Reshaping a minibinder against a DjlA N-terminal domain protein

The target is a co-chaperone DjlA N-terminal domain-containing protein from Alphaproteobacteria, possibly just one domain of it.

Target sequence: MPHHQKALSAKETCTLELRFTVWQFVRLMVHLEDSGSLAPPQADLLKVWGDIWQPLDAELAQLSEQDMDAYSDMMMDQDVVIEDATPAQAQAAHKSIVEIMAIMDKAIEAGGEPDHVQDLKFERRELRQLSRKLAYMD

The site is mostly helical. It combines nonpolar target residues such as Trp23, Met68, Tyr71 and Ile103 with acidic ones such as Asp34, Asp69 and Glu123.

The binder has 74 residues and three helices, and starts as: MEERRERRARVLYRMMARFLKYLRNGDVSDEKIDFFLSLFSTFYYEYGDDEIEEVFREFVEAVREAKRRRREEE

Modelled complex:
Amino acid sequence: MPHHQKALSAKETCTLELRFTVWQFVRLMVHLEDSGSLAPPQADLLKVWGDIWQPLDAELAQLSEQDMDAYSDMMMDQDVVIEDATPAQAQAAHKSIVEIMAIMDKAIEAGGEPDHVQDLKFERRELRQLSRKLAYMD
Amino acid sequence: MEERRERRARVLYRMMARFLKYLRNGDVSDEKIDFFLSLFSTFYYEYGDDEIEEVFREFVEAVREAKRRRREEE
């Protein structure tokens, strides 16, 4: 059972633990930052999770300049855990992951170098697994 | 919008250059090579234009050659 503290209202008593690899969280937050068209819950997600994202982004930027080995270790092997997500936040994250998958589908259809397309397909499969987890967090 | 995209494209290009240096100077596992290919492939699509596409293709070929040389040295 995940450990969390609940917000106090009738509708907000249900909170969730969401777990992303650092790489997945980076994908999500960069998408939210760079999207030109966010639904209000997605814009709120960017704001609320910004307290986690901003220091992480700064640390990753530092590592990418100083220690690529440590950078990749963090991205691949560490997680971001949101201990008190609301169902609305999970839904906004799900919508965002679906949007990322749609972008990747267009890139895969465009084709190109086989190894590049294979990497996109692998990452799309990983995001589908994440999307399924987010969709079932009721 | 265009300013943010250009900034991310420049960051992406610098990271590709740093990774090539990391690859040449280090004992980089195949898993880490594959991770960086995935990262650059993922973001190249969102931030690529004709210039970034050309650089990315050259980057992919350099990584393939580095992996090929490592296998031959074994």

Every structure, gain, loss and tie here is a computational estimate, not a measurement. Each round changes the parent sequence, meaning the best binder so far.

Round 1. Does the E31I, Y44W, Y47R variant gain or lose affinity? Prediction: It loses a great deal, and no reliable complex emerges. In the parent, binder Tyr47 hydrogen-bonds to target Asp34, while Glu31 and Tyr44 only graze the target. Arginine could in principle pair with aspartate, but complementary charge alone does not guarantee a fit. No single change can be blamed.

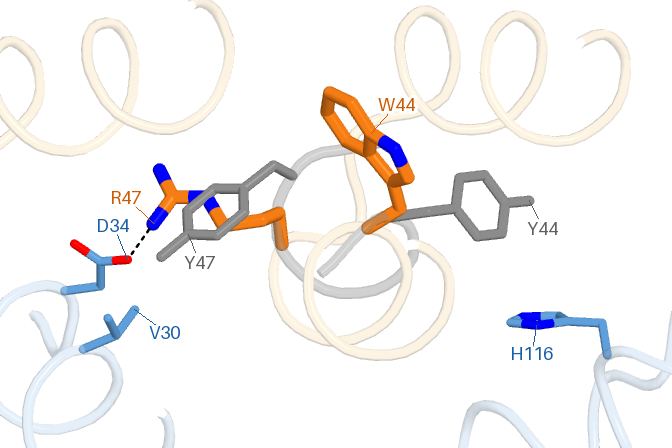
Y47R and Y44W near target Val30, Asp34 and His116, with old side chains gray, new ones orange and target residues blue. Here and below, any dashes link polar atoms that lie close in one sampled model; the text counts only contacts that most of the models share.

Round 2. Would you expect F35H with Y45I to destabilise the complex? Prediction: Yes, severely, leaving no dependable binding mode. Binder Phe35 had rested on target Trp23, Ser72, Met75 and Met76, and binder Tyr45 on target Ile103, Lys106 and Ala107. Polar histidine may suit that methionine-rich patch poorly.

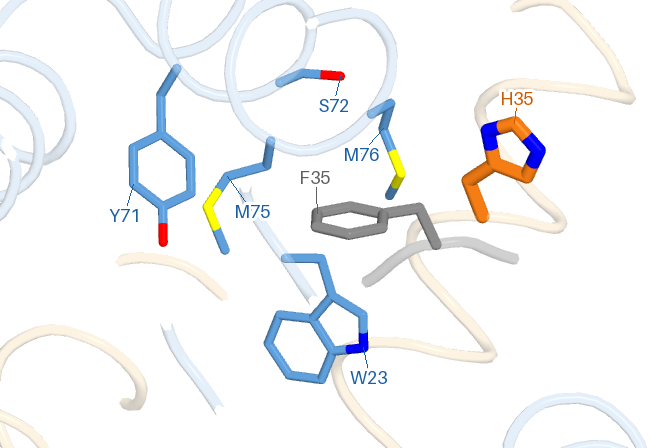
F35H beside target Trp23, Met75 and Met76.

Round 3. What binding outcome do you expect from F36Y with L39F? Prediction: Likely comparable to the parent, which stays. Binder Tyr36 keeps its packing on target Met68, Tyr71 and Ser72 and adds a hydrogen bond to the Met68 backbone. Binder Phe39 adds target Met75 to its contacts with Trp23 and Tyr71. The larger side chains appear to fit without net benefit.

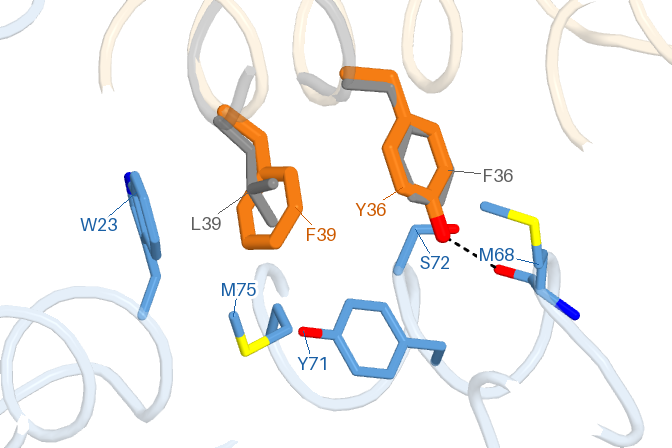
F36Y and L39F among target Trp23, Met68, Tyr71 and Met75.

Round 4. How should the K32S, F56Y variant rank against the parent? Prediction: Below it. Binder Lys32 had formed salt bridges with target Asp69 and Asp73, whereas serine offers only hydrogen bonds to Asp69 and Ser72. Binder Tyr22 also loses Asp69, and Tyr56 largely slips off target His116. Lost charge pairing is a plausible cause.

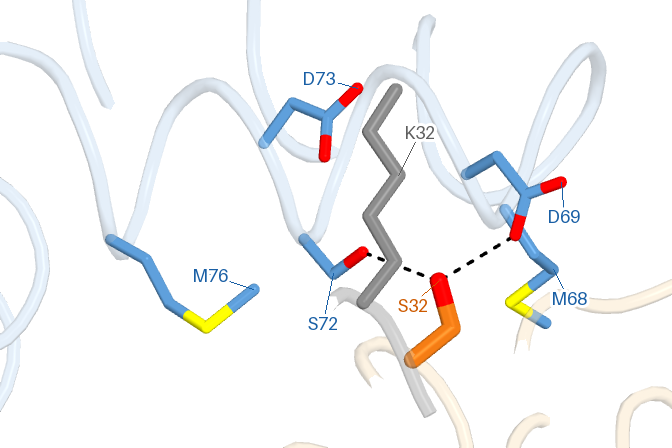
K32S facing target Asp69, Ser72 and Asp73.

Round 5. Is there any binding benefit from R4F with F36L? Prediction: None; the pair is a major liability, with no credible placement on the target. It removes both binder Arg4's salt bridge to target Asp34 and the ring that lay against target Met68, Tyr71 and Ser72. Either loss could matter.

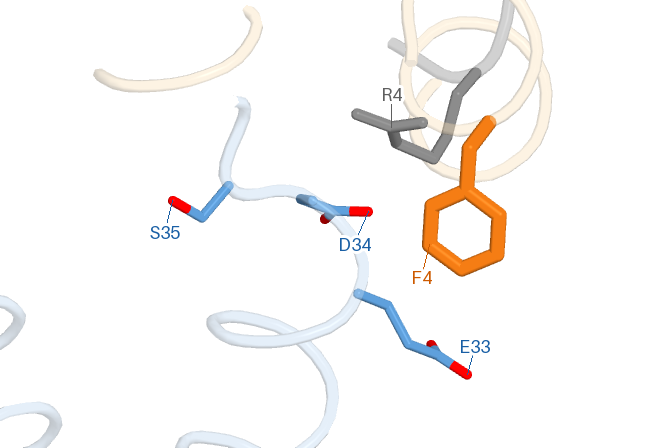
R4F near target Glu33 and Asp34.

Round 6. Does the R8E, L39S variant gain or lose affinity? Prediction: It loses heavily, and its position is uncertain. Binder Arg8 had paired with target Glu33 and Asp34, which glutamate should repel. Serine, small and polar, probably cannot cover target Trp23 and Tyr71 as binder Leu39 did.

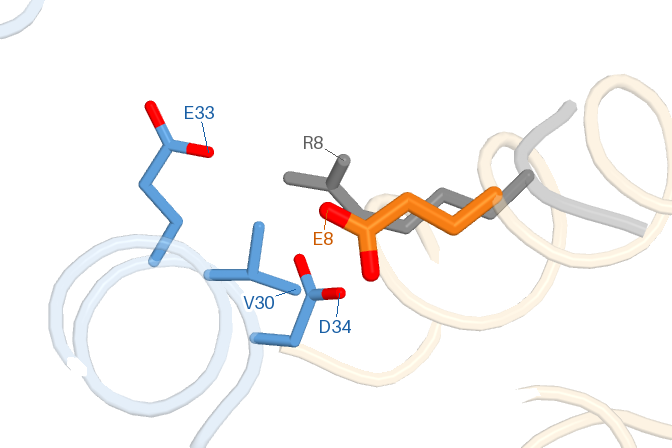
R8E overlaid on the parent's pose, near target Val30, Glu33 and Asp34.

Round 7. Would you expect F35H with Y47D to destabilise the complex? Prediction: Yes, greatly, with no trustworthy structure. Histidine again replaces binder Phe35, and Y47D swaps a hydrogen-bond partner of target Asp34 for a like charge. Two failures cast suspicion on F35H, though neither tests it alone.

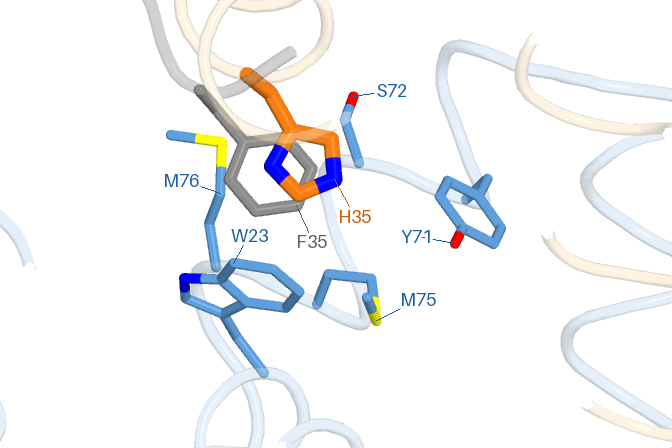
F35H overlaid on the parent's pose, near target Trp23, Met75 and Met76.

Round 8. What outcome do you expect from F19Y, S38N and Y44F? Prediction: Likely impaired binding. Binder Asn38 keeps serine's hydrogen bond to target Glu123 and adds packing, Tyr19 settles more firmly on target Met68, and Phe44 gives up only a faint touch on target His116. These contacts do not explain the decline.

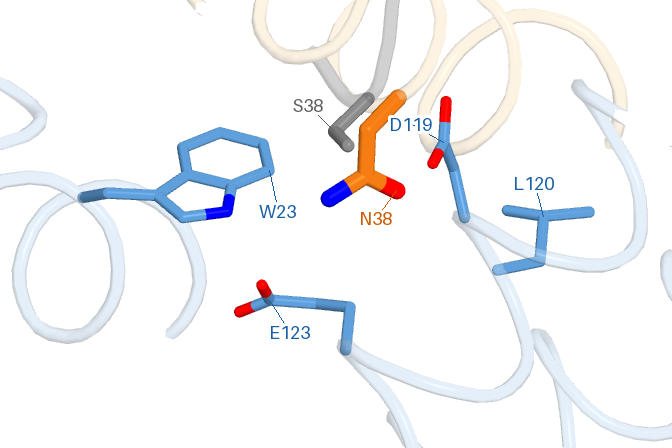
S38N near target Asp119 and Glu123.

Round 9. How should the R18K, S41Q, Y45K variant rank? Prediction: Far below the parent, without a convincing complex. Binder Arg18 had lain along target Ser64, Glu65 and Met68, and binder Ser41 had hydrogen-bonded to target His116. Glutamine may crowd that spot, or Lys45 may sit badly near target Ile103 and Lys106.

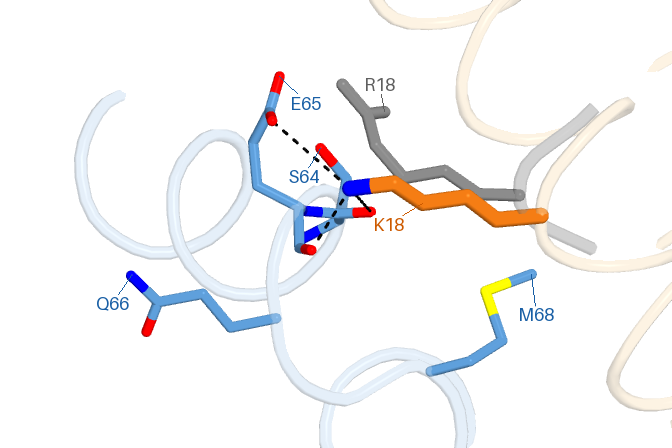
R18K beside target Ser64, Glu65 and Met68.

Round 10. Is there any binding benefit from S38R with E74Q? Prediction: Yes, and this variant becomes the parent. Binder Arg38 replaces serine's hydrogen bond to target Glu123 with a salt bridge and packs against Asp119 and Phe122. Binder Ser41 gains a hydrogen bond to target Asp119. Position 74 makes no lasting contact, so a long, positive side chain on this acidic patch is the likelier explanation.

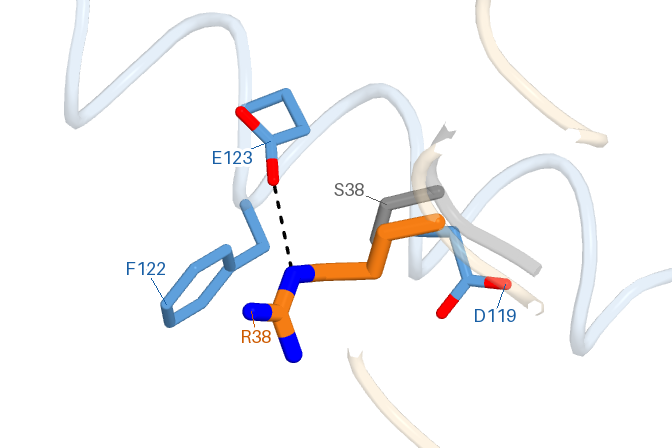
S38R with target Asp119, Phe122 and Glu123.

Round 11. Does the Y44A, Y45A variant gain or lose affinity? Prediction: It gains, and both changes carry forward. Binder Tyr44 had only brushed target His116, and alanine makes no steady contact. Binder Tyr45, by now against target Ala107, His116 and Leu120, shrinks to touch Leu120 alone. Contacts do not account for the gain; perhaps less bulk lets the second helix seat more comfortably.

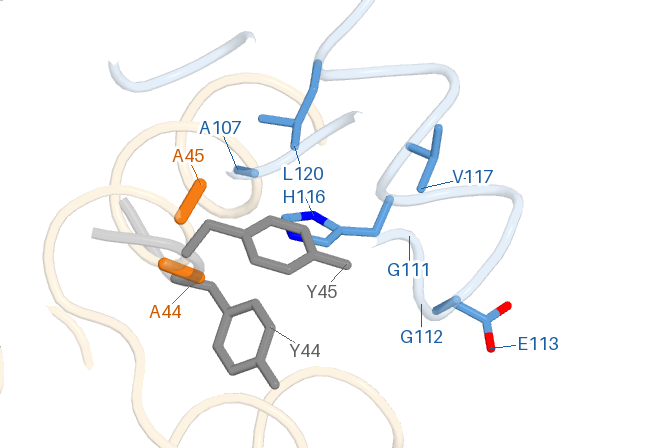
Y45A and Y44A near target Ala107, His116 and Leu120.

Round 12. Would you expect R8S with R57Y to destabilise the complex? Prediction: Yes, strongly. Binder Ser8 manages a hydrogen bond to target Asp34 but loses arginine's salt bridges to Glu33 and Asp34 and its packing on Val30. Binder Tyr57 gains packing on target Glu113 and His116, while binder Leu39 loses target Tyr71. Together with round 6, this suggests Arg8 is an anchor.

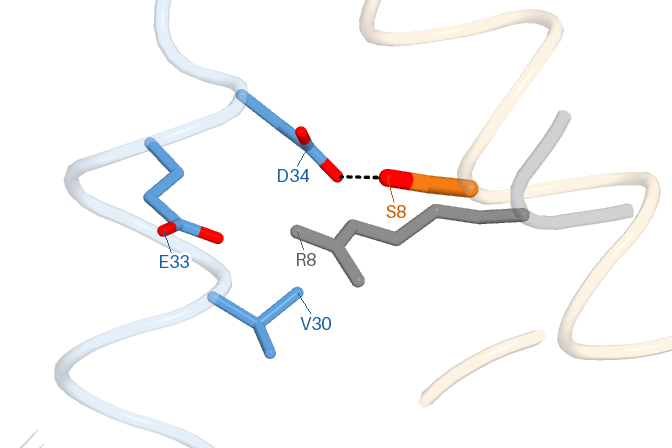
R8S facing target Val30, Glu33 and Asp34.

Round 13. What outcome do you expect from R4L, E46F and R57K? Prediction: Likely improved binding, giving a new parent. Binder Glu46 had hardly reached target Arg27 and Ile103, whereas phenylalanine packs on Ile100, Ile103 and Met104. Binder Leu4 trades a hydrogen bond to the target Glu33 backbone for packing on Asp34, and Lys57 remains peripheral. Covering the nonpolar patch probably helps, though that change is not isolated.

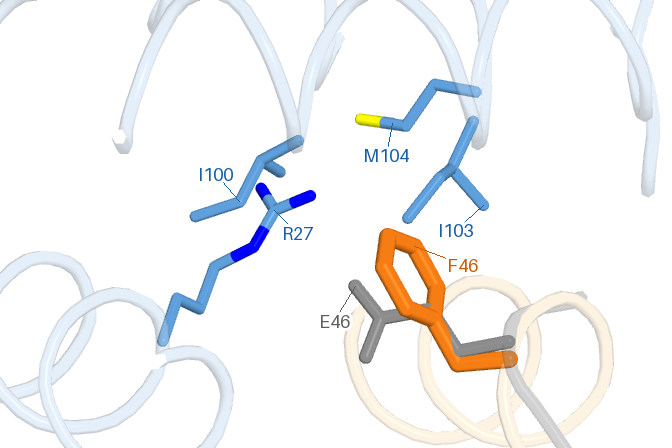
E46F against target Ile100, Ile103 and Met104.

Round 14. How should the D34N, F56Y variant rank? Prediction: Level with the parent, which is kept. Binder position 34 stays clear of the target, and Tyr56 retains target His116 while adding Glu113. The apparent tolerance of F56Y points toward K32S as the problem in round 4, although the parent differed.

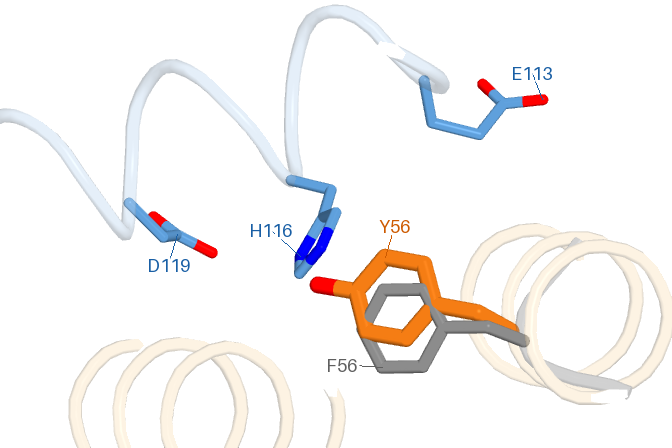
F56Y near target Glu113 and His116.

Round 15. Is there any binding benefit from L4R, V11K and T42V? Prediction: None; the set is a liability. Binder Arg4 regains its hydrogen bond to the target Glu33 backbone, and position 11 still makes no steady contact. Binder Val42 keeps target Trp23 and Arg27 and adds Glu123. Binder Tyr47 loses packing on target Asp34, but the contacts offer no clear cause.

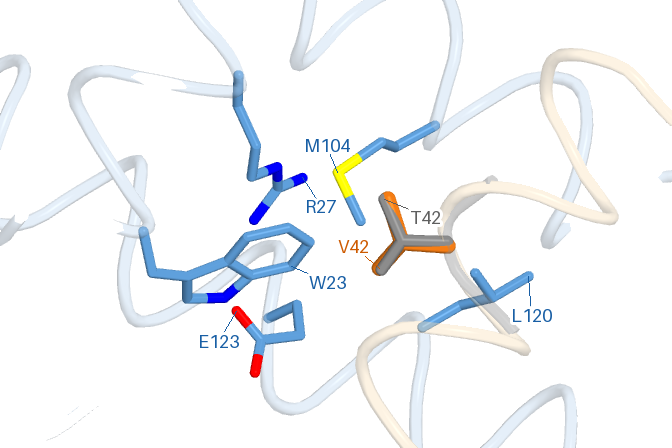
T42V among target Trp23, Arg27 and Glu123.

Round 16. Does the T42V, F56Y variant gain or lose affinity? Prediction: Neither; affinity is about conserved and the parent stays. Binder Val42, similar in shape to threonine, packs as in round 15, and Tyr56 stays on target His116. That earlier loss therefore more likely comes from L4R or V11K.

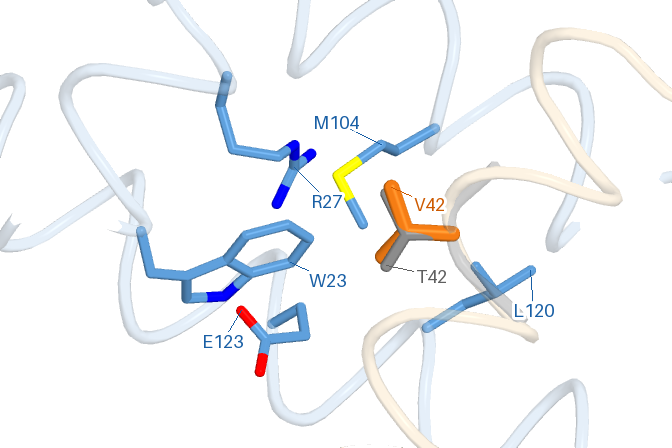
T42V beside target Trp23, Arg27 and Glu123.

Round 17. Would you expect F36L with E53D to destabilise the complex? Prediction: Yes, so the parent is retained. Binder Leu36 still meets target Met68, Tyr71 and Ser72, but may cover them less fully than a ring. The shorter binder Asp53 loses faint contacts with target Gly112, Glu113 and His116. Both variants containing F36L fare worse, though other changes accompany it.

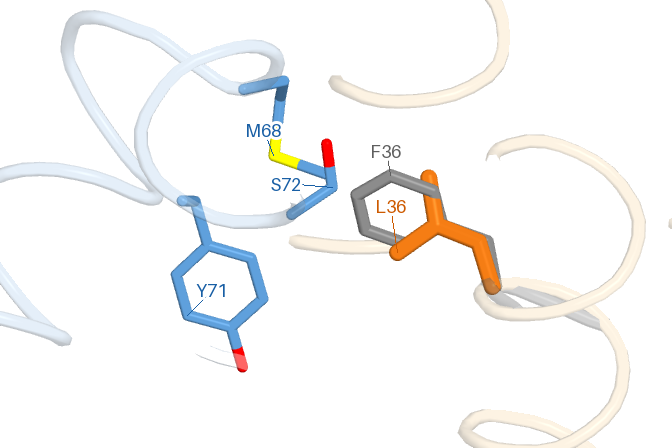
F36L against target Met68, Tyr71 and Ser72.

The best design overall comes from round 13 and carries R4L, S38R, Y44A, Y45A, E46F, R57K and E74Q. It is predicted to bind far better than the starting design, with a confidently modelled interface.

Final sequence: MEELRERRARVLYRMMARFLKYLRNGDVSDEKIDFFLRLFSTFAAFYGDDEIEEVFKEFVEAVREAKRRRREEQ

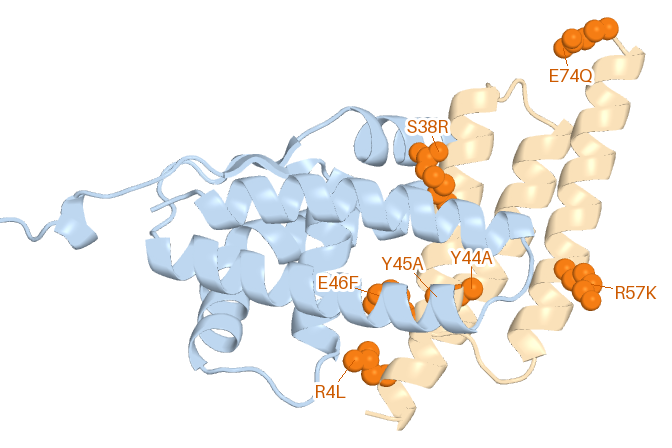
The final complex, with the target pale blue, the binder pale orange and side chains that differ from the start as orange spheres.

For this target, the predictions favor a nonpolar centre on the binder's second helix. Phe35, an aromatic at 36 and leucine or phenylalanine at 39 cover the target surface around Trp23, Met68, Tyr71 and Met75. Phe46 extends that packing to target Ile100, Ile103 and Met104, and small alanines do well at binder positions 44 and 45.

Around this centre, they favor positive side chains facing the target's acids: binder Arg8 at Glu33 and Asp34, Lys32 at Asp69 and Asp73, and Arg38 at Glu123. Binder Ser41 and Tyr47 supply hydrogen bonds to target Asp119 and Asp34 respectively, while binder positions 42 and 56 tolerate conservative swaps.

The predictions disfavor serine at binder position 8 or 32, acids facing target Asp34, polar residues at binder position 35 or 39, and losing the ring at 36 or 47. Since every change is tested alongside others, these preferences remain inferences.